A minibinder against a DUF4440 domain-containing protein

The target is a DUF4440 domain-containing protein from Erythrobacteraceae, possibly one domain of it: MQSYNAGDAEAAARHYAPDAFVFIPGQELRTGRDEIRANISRFMADPNFALAYENERLDVAASNDLAYSRGLLTVSYTDPATDAVRTIQSHYLLVMRRDPNDGWQVVQDISF

The starting design is a minibinder of 71 residues: MRRRRRRDYRLKARPPDGTITIYYLDEDTGEITAKRISRANPNPEPEILDKDSLEYNLYFFRFELLILAQQ

Computed backbone of the complex, before any changes:
């Protein structure tokens, strides 16, 4: 038996810069890889958690070191109050920065 | 008990100019291909993304989250 899920959350968290922020309305601001990994692990534990993205805009600075992606986000999750699946449609803004050593990383991950 | 299924994972981009790009992940290699569909090119050749590019890194990140969300 493999400890597959713990490794996957750690790998996904490495896409974030060490100084990254995750902002979700109604939740505490998450900063840094430890808090972000914990949040990834939490939604992995919910069998009803699902994400769908549709990119509407992707722009990169002429300096090739800063970019953003904006679009639509659909999230499904288990409502802890009712145990029913809830689905929310929202918008996202993802800001990425290119690090000379580590490549492109997410620095802002904002839902609205 | 549970049946394991290989899933074909797809993501798309739909900018206002009417172009649709569909991205496919090869889970075994980490390779991402893109089909860029437009009225001028409705049957495009698949394009392999450069792993150092912004586009590859953005969509690989999204594919990872998508796969984790479906486990």
């Amino acid at each position: 038996m493999q400890s597959y899920n713990a490794g996957d959350a750690e790998a996904a968290a490495r896409h974030y810069a060490p100084d990254a922020f995750v902002f979700i309305p109604g939740q505490e601001l998450r900063t840094g890889r430890d808090e972000i990994r914990a949040n990834i692990s939490r939604f992995m534990a919910d069998p009803n958690f699902a994400l769908a993205y549709e990119n509407e805009r992707l722009d990169v600075a002429a300096s090739n070191d800063l970019a953003y992606s904006r679009g639509l986000l659909t999230v499904s999750y288990t409502d802890p109050a009712t145990d029913a699946v809830r689905t929310i449609q929202s918008h996202y803004l993802l800001v990425m920065r290119r690090d000379p050593n580590d490549g492109w990383q997410v620095v802002q991950d904002i839902s609205f | 008990m549970r049946r394991r299924r290989r899933r074909d994972y797809r993501l798309k981009a739909r900018p206002p100019d009417g172009t649709i790009t569909i991205y496919y992940l090869d889970e075994d290699t980490g390779e991402i291909t893109a089909k860029r569909i437009s009225r001028a090119n409705p049957n495009p050749e698949p394009e392999i993304l450069d792993k150092d590019s912004l586009e590859y890194n953005l969509y690989f990140f999204r594919f990872e989250l998508l796969i984790l969300a479906q486990q």

The site spans helices and strands of the target. Its strand residues provide a hydrophobic patch (L58, V60, A67, L94, M96, W104 and V106) and a more polar stretch from Y53 to E56, while its helices contribute D8, A12, H15, I40, F43 and M44. The binder lays a helix across this surface, and its A13 and R14 run alongside target E54 and N55. All structures and outcomes described here are computed, and none comes from an experiment. Each variant is built on and compared with the best design so far, called the reference.

With R14L, L68I and Q71E, the binder is predicted to bind more weakly. In the reference, binder R14 forms a salt bridge with target E54, L68 rests against target D8 and M44, and Q71 only grazes the surface. Leucine cannot keep the salt bridge, but the variant has no reliable pose, and the loss cannot be assigned to one substitution.

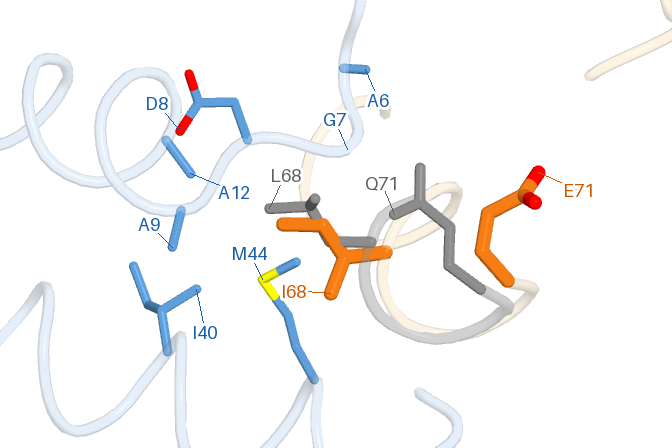
L68I and Q71E near target D8, A12, I40 and M44, with old side chains in gray, new ones in orange and target residues in blue. Dashes in these pictures mark polar contacts in a single prediction; the discussion ignores those that don't recur across predictions.

The combination R14I, S53N and F61Q also makes the modelled interface deteriorate. It removes the charge of binder R14, alters a loop residue at the fringe of target W104, and replaces a ring lying against target H15, Y16, L94 and V106. The binder's placement is again uncertain, and the effects cannot be separated.

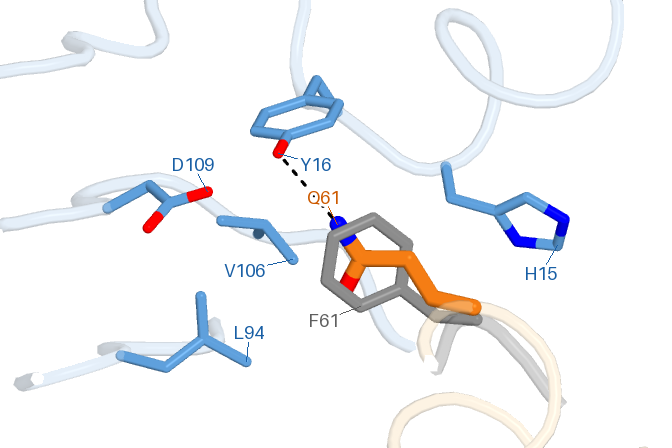
F61Q with target H15, Y16, L94, V106 and D109.

F61N improves the modelled interface. Of the ring's former partners, the asparagine keeps only target V106, but binder L58 and R62 now reach target L94, and binder K12 meets target E54. Binder R62 loses its packing against target Y92. A smaller, polar side chain may let its neighbors settle closer to the target. This variant becomes the reference.

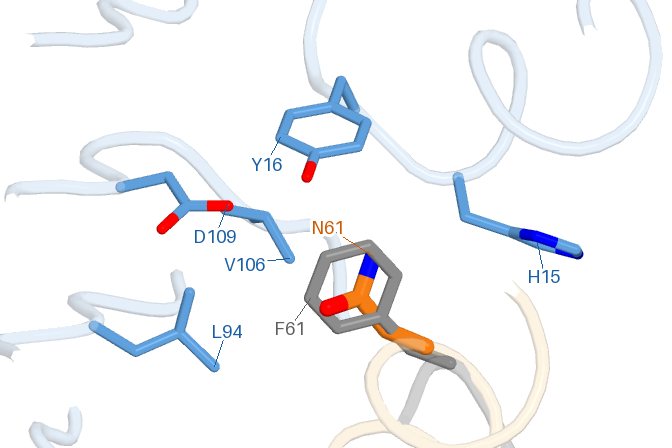
F61N with target H15, Y16, L94, V106 and D109.

F60K is predicted to bind much more tightly. The phenylalanine touches target Y4 and H15, whereas the lysine keeps only H15, and binder N61 gains a hydrogen bond to target Y16. Lysine can rest its carbon chain against a ring while leaving its charge in water, which may suit this position and help N61 find its partner. The substitution is carried forward.

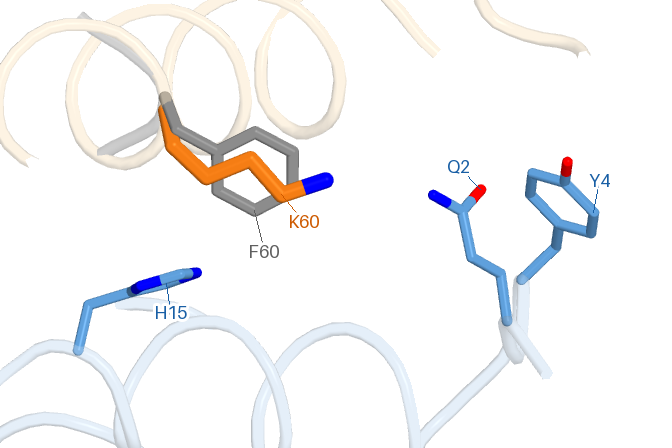
F60K with target Q2, Y4 and H15.

When S53F, R62P and L65W are introduced, the modelled interface deteriorates sharply, leaving no dependable pose. In the reference, binder R62 lies against target Y53 and L94 and forms a salt bridge with target D109, while binder L65 fits against target I40 and F43. Proline removes the charge and tends to break helices, and tryptophan may crowd the space that leucine fills. Neither effect is isolated from the other or from the loop substitution.

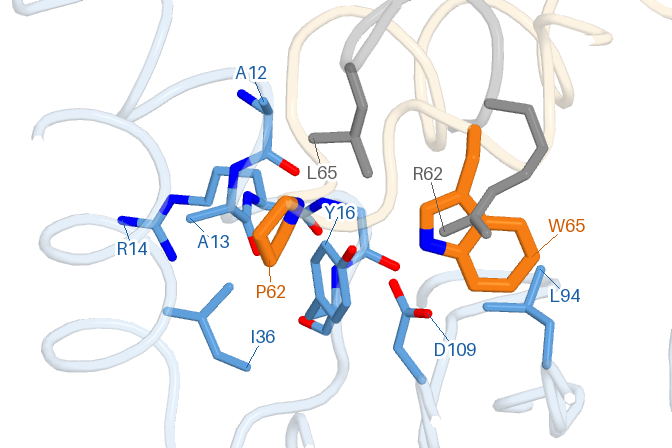
L65W and R62P overlaid on the reference pose, with target A12, H15, Y16, I36, L94 and D109.

A variant carrying P15E, L54F and Y59K is predicted to bind much more weakly. Binder F54 keeps the leucine's hydrophobic partners and adds target Y68, K59 forms a salt bridge with target E56, and E15 remains peripheral, like the proline. However, the pose shifts. Despite new backbone hydrogen bonds to target E56 and W104, binder K12 and A13 lose their contacts with target N55, and binder N61 loses its bond to target Y16. The larger ring may displace the binder, although any of the substitutions could contribute.

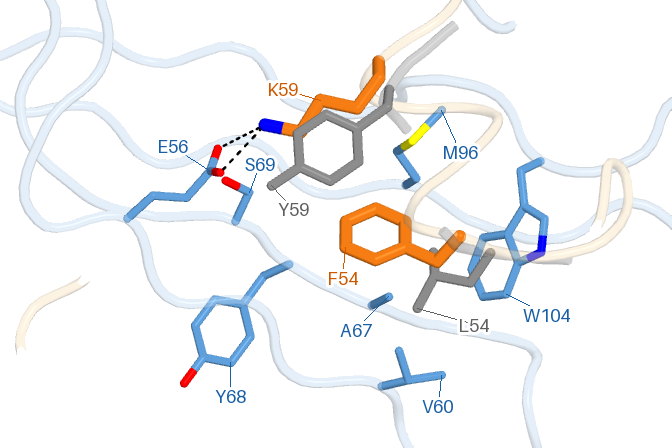
L54F and Y59K with target E56, V60, A67, Y68, M96 and W104.

R62Y alone causes a large deterioration of the modelled interface, and the binder can no longer be placed with confidence. Arginine offers a flexible chain to target Y53 and L94 and a positive tip to target D109. Tyrosine is rigid and neutral, so it probably fails to match both the shape and the charge of this site.

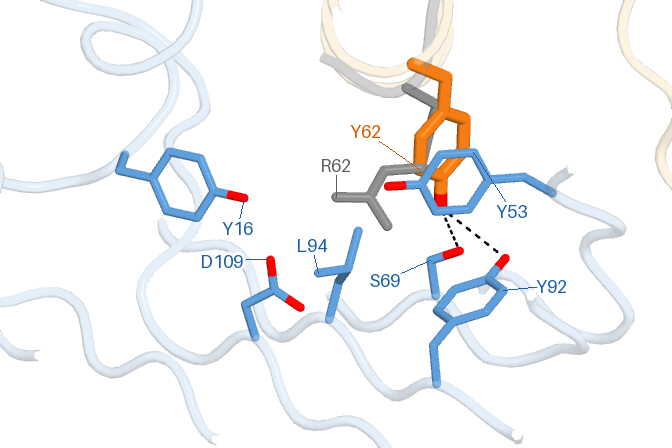
R62Y with target Y53, Y92, L94 and D109.

L66Q leaves predicted binding essentially unchanged. The leucine scarcely reaches target L51, whereas the glutamine sits against it and forms a hydrogen bond to the backbone of target Y53. Binder L65 also gains contact with that tyrosine. The new bond may only repay the cost of taking the polar groups out of water. The reference is retained.

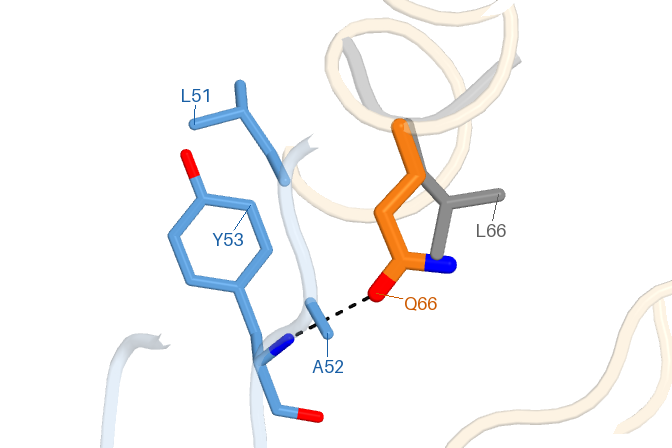
L66Q with target L51, A52 and Y53.

With L68I on its own, the binder is predicted to bind far more weakly. The isoleucine keeps target M44 but exchanges target D8 for I40, and binder L65 and A69 both lose contact with target F43. Isoleucine is the same size as leucine but branches next to the backbone, which may disturb how this end of the helix is seated.

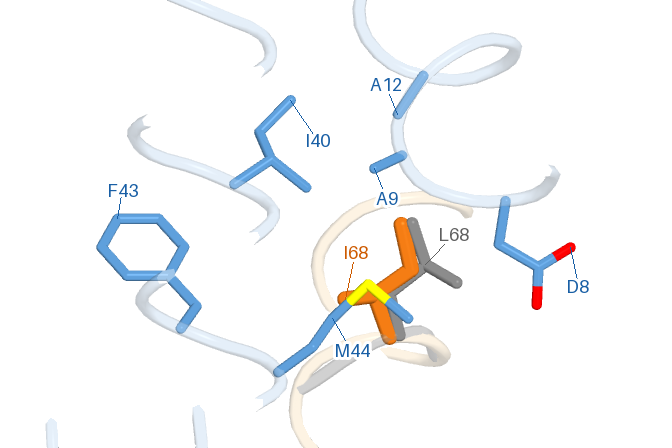
L68I with target D8, A12, I40, F43 and M44.

The modelled interface also deteriorates greatly with L68Y. There is no trustworthy pose to inspect, but a plausible explanation is that the space between target D8 and M44, which accommodates leucine, is a poor fit for a long, flat ring.

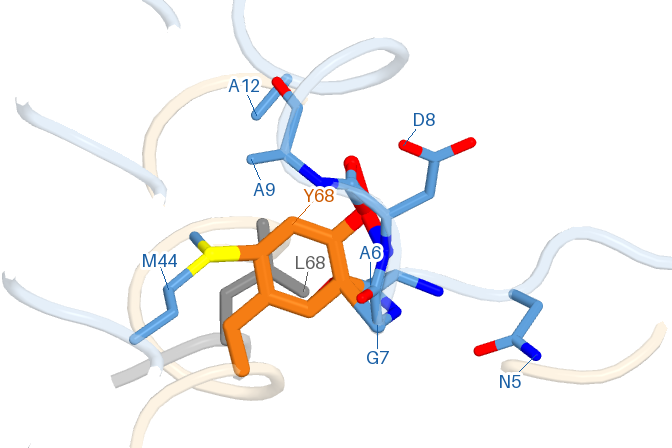
L68Y with target D8, A9, A12 and M44.

L68M is likewise predicted to weaken binding greatly. Methionine keeps target D8 and M44 and extends to target A9 and A12, so the contacts do not explain the loss. Taken together, the substitutions at binder position 68 suggest a preference for the particular shape of leucine, which hydrophobicity alone does not satisfy.

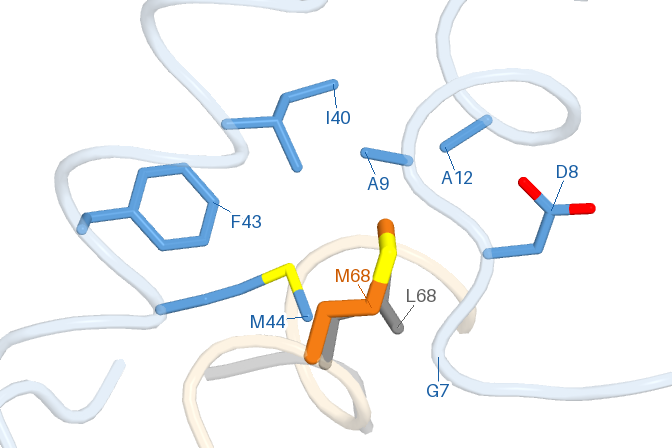
L68M with target D8, A9, A12 and M44.

Combining A13S, R14M and S53Q makes the modelled interface much worse, with no well-defined pose. Binder A13 normally touches target N55, R14 pairs with target E54 and the backbone of N55, and S53 lies at the margin of target W104. Each variant lacking R14 has fared worse, consistent with a useful salt bridge, but each also carries other substitutions.

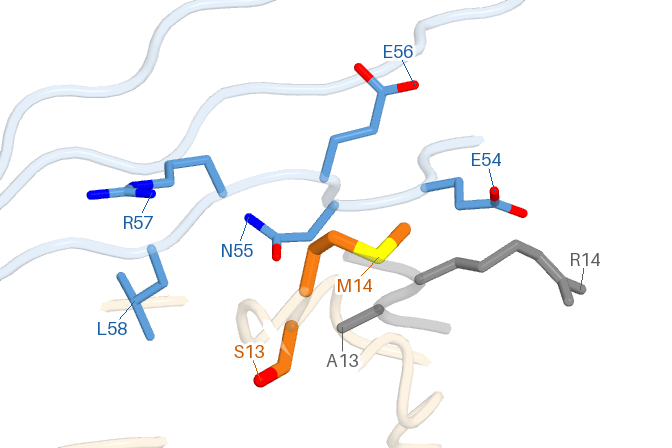
R14M and A13S overlaid on the reference pose, with target E54, N55 and E56.

The variant with L11I, E64T and L66Q is predicted to bind more tightly. Binder residue 11 draws back from target Y53, while Q66 lies along target L51, A52 and Y53 and bonds to the Y53 backbone. Binder T64 gives up the glutamate's hydrogen bond to target H15 but nestles against target A12 and H15, and binder N61 now touches H15 too. Because L66Q alone was neutral, the gain probably involves one or both of the other substitutions, possibly in concert with it. All three enter the reference.

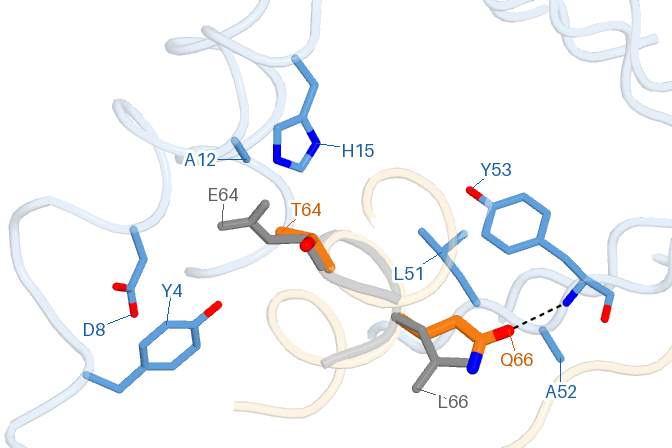
E64T and L66Q with target A12, H15, L51, A52 and Y53.

Y59F makes little difference to the modelled interface. Without its hydroxyl, the ring makes fuller contact with target N55, and binder R62 and L65 gain contacts with target Y92 and Y53, respectively. The hydroxyl appears dispensable, but removing it brings no clear benefit, and the reference keeps tyrosine.

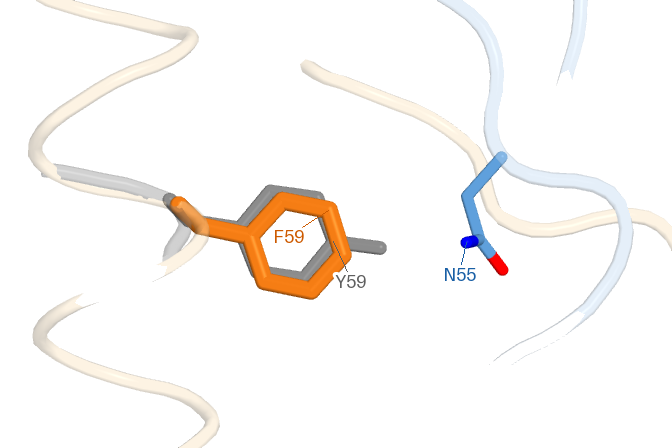
Y59F with target N55.

After L54A, predicted binding is far weaker. Binder L54 spans target L58, V60, A67, M96 and W104, whereas alanine touches only V60 and W104. Neighboring binder residues make new contacts, including a backbone hydrogen bond from D52 to target W104, but these apparently cannot make up for a poorly filled hydrophobic patch.

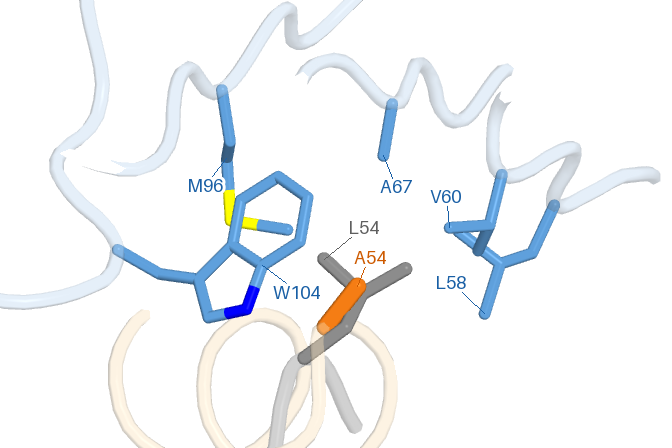
L54A with target L58, V60, A67, M96 and W104.

L54A together with Y59F and R62Q is predicted to bind more weakly than the reference. The alanine again leaves much of the patch uncovered, and binder F59 meets target N55. Binder Q62 keeps target Y53 and forms a hydrogen bond to Y92, but loses L94 and the salt bridge to D109. The bond from binder N61 to target Y16 also disappears. The decline is smaller than with L54A alone, so this variant does not show that glutamine at position 62 is itself harmful.

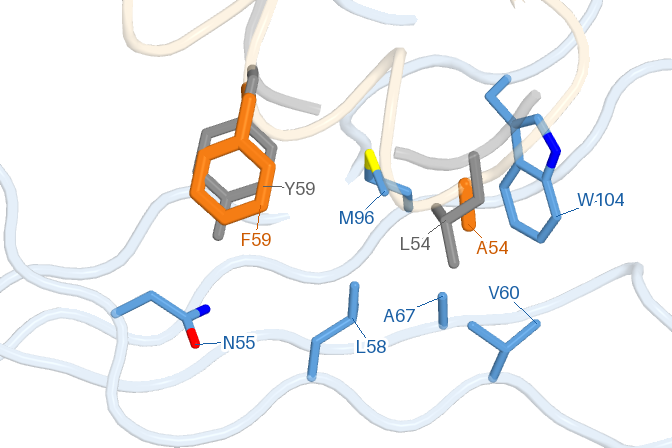
L54A and Y59F with target N55, L58, V60, M96 and W104.

With L54V the modelled interface deteriorates, though less than with L54A alone. Of the leucine's partners, valine retains only target W104, and binder N61 slips away from target H15. Valine contributes more hydrophobic bulk than alanine but seems too short to span the patch.

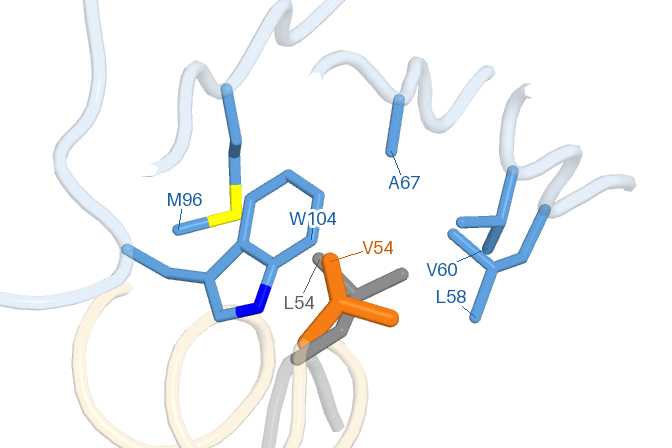
L54V with target L58, V60, A67, M96 and W104.

Q66K is predicted to bind about as well as the reference. The lysine only brushes target L51, A52 and Y53 and lacks the glutamine's backbone hydrogen bond. Binder I11 gains contact with target Y53, while binder N61 loses contact with target H15. As with L66Q alone, the hydrogen bond seems to matter little, and the reference is unchanged.

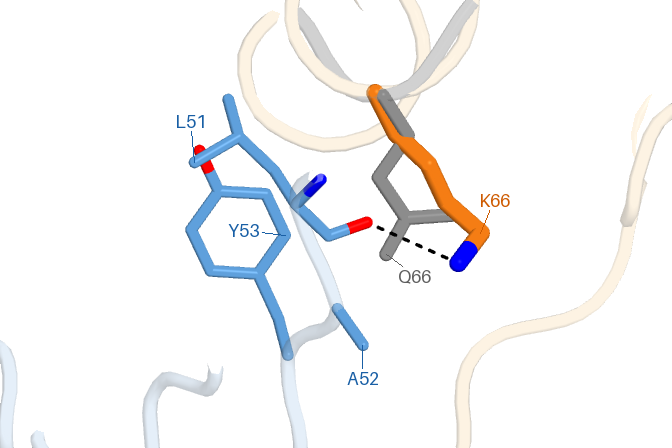
Q66K with target L51, A52 and Y53.

The best design overall carries L11I, F60K, F61N, E64T and L66Q. Its interface is modelled with confidence, and it is predicted to bind far more tightly than the starting design. Its sequence is: MRRRRRRDYRIKARPPDGTITIYYLDEDTGEITAKRISRANPNPEPEILDKDSLEYNLYKNRFTLQILAQQ

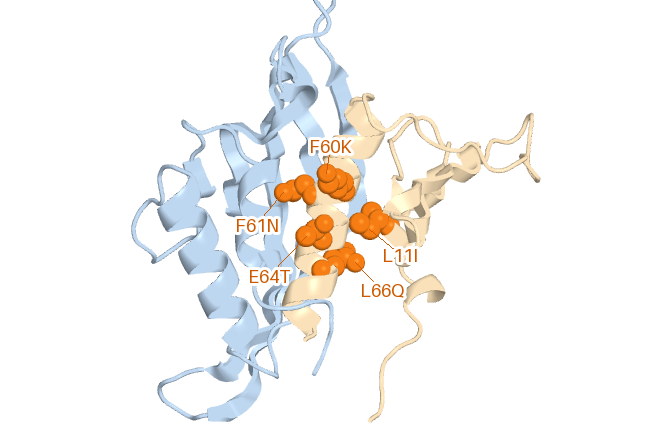
The final complex, with the target in pale blue, the binder in pale orange and side chains that differ from the start as orange spheres.

Against this target, the predictions favor a helix held near each end by a leucine: binder L54 in the patch around target V60, M96 and W104, and binder L68 against target Y4, D8 and M44. Between them, binder L58 and L65 supply further hydrophobic contact, though neither was varied alone. Near target H15 and Y16, the predictions favor lysine at binder position 60 and asparagine at 61 over phenylalanines, while threonine at 64 has support only in combination. Arginine suits binder position 62, opposite target D109, and is probably worth keeping at 14, where it pairs with target E54 and its backbone bonds to N55. Binder position 59 accepts tyrosine or phenylalanine, and 66 accepts leucine, glutamine or lysine. The changes to avoid are shortening L54, exchanging L68 even for a similar hydrophobic residue, and placing tyrosine at 62. Phenylalanine at 54, proline at 62 and tryptophan at 65 are also suspect, although each was tried only alongside other substitutions.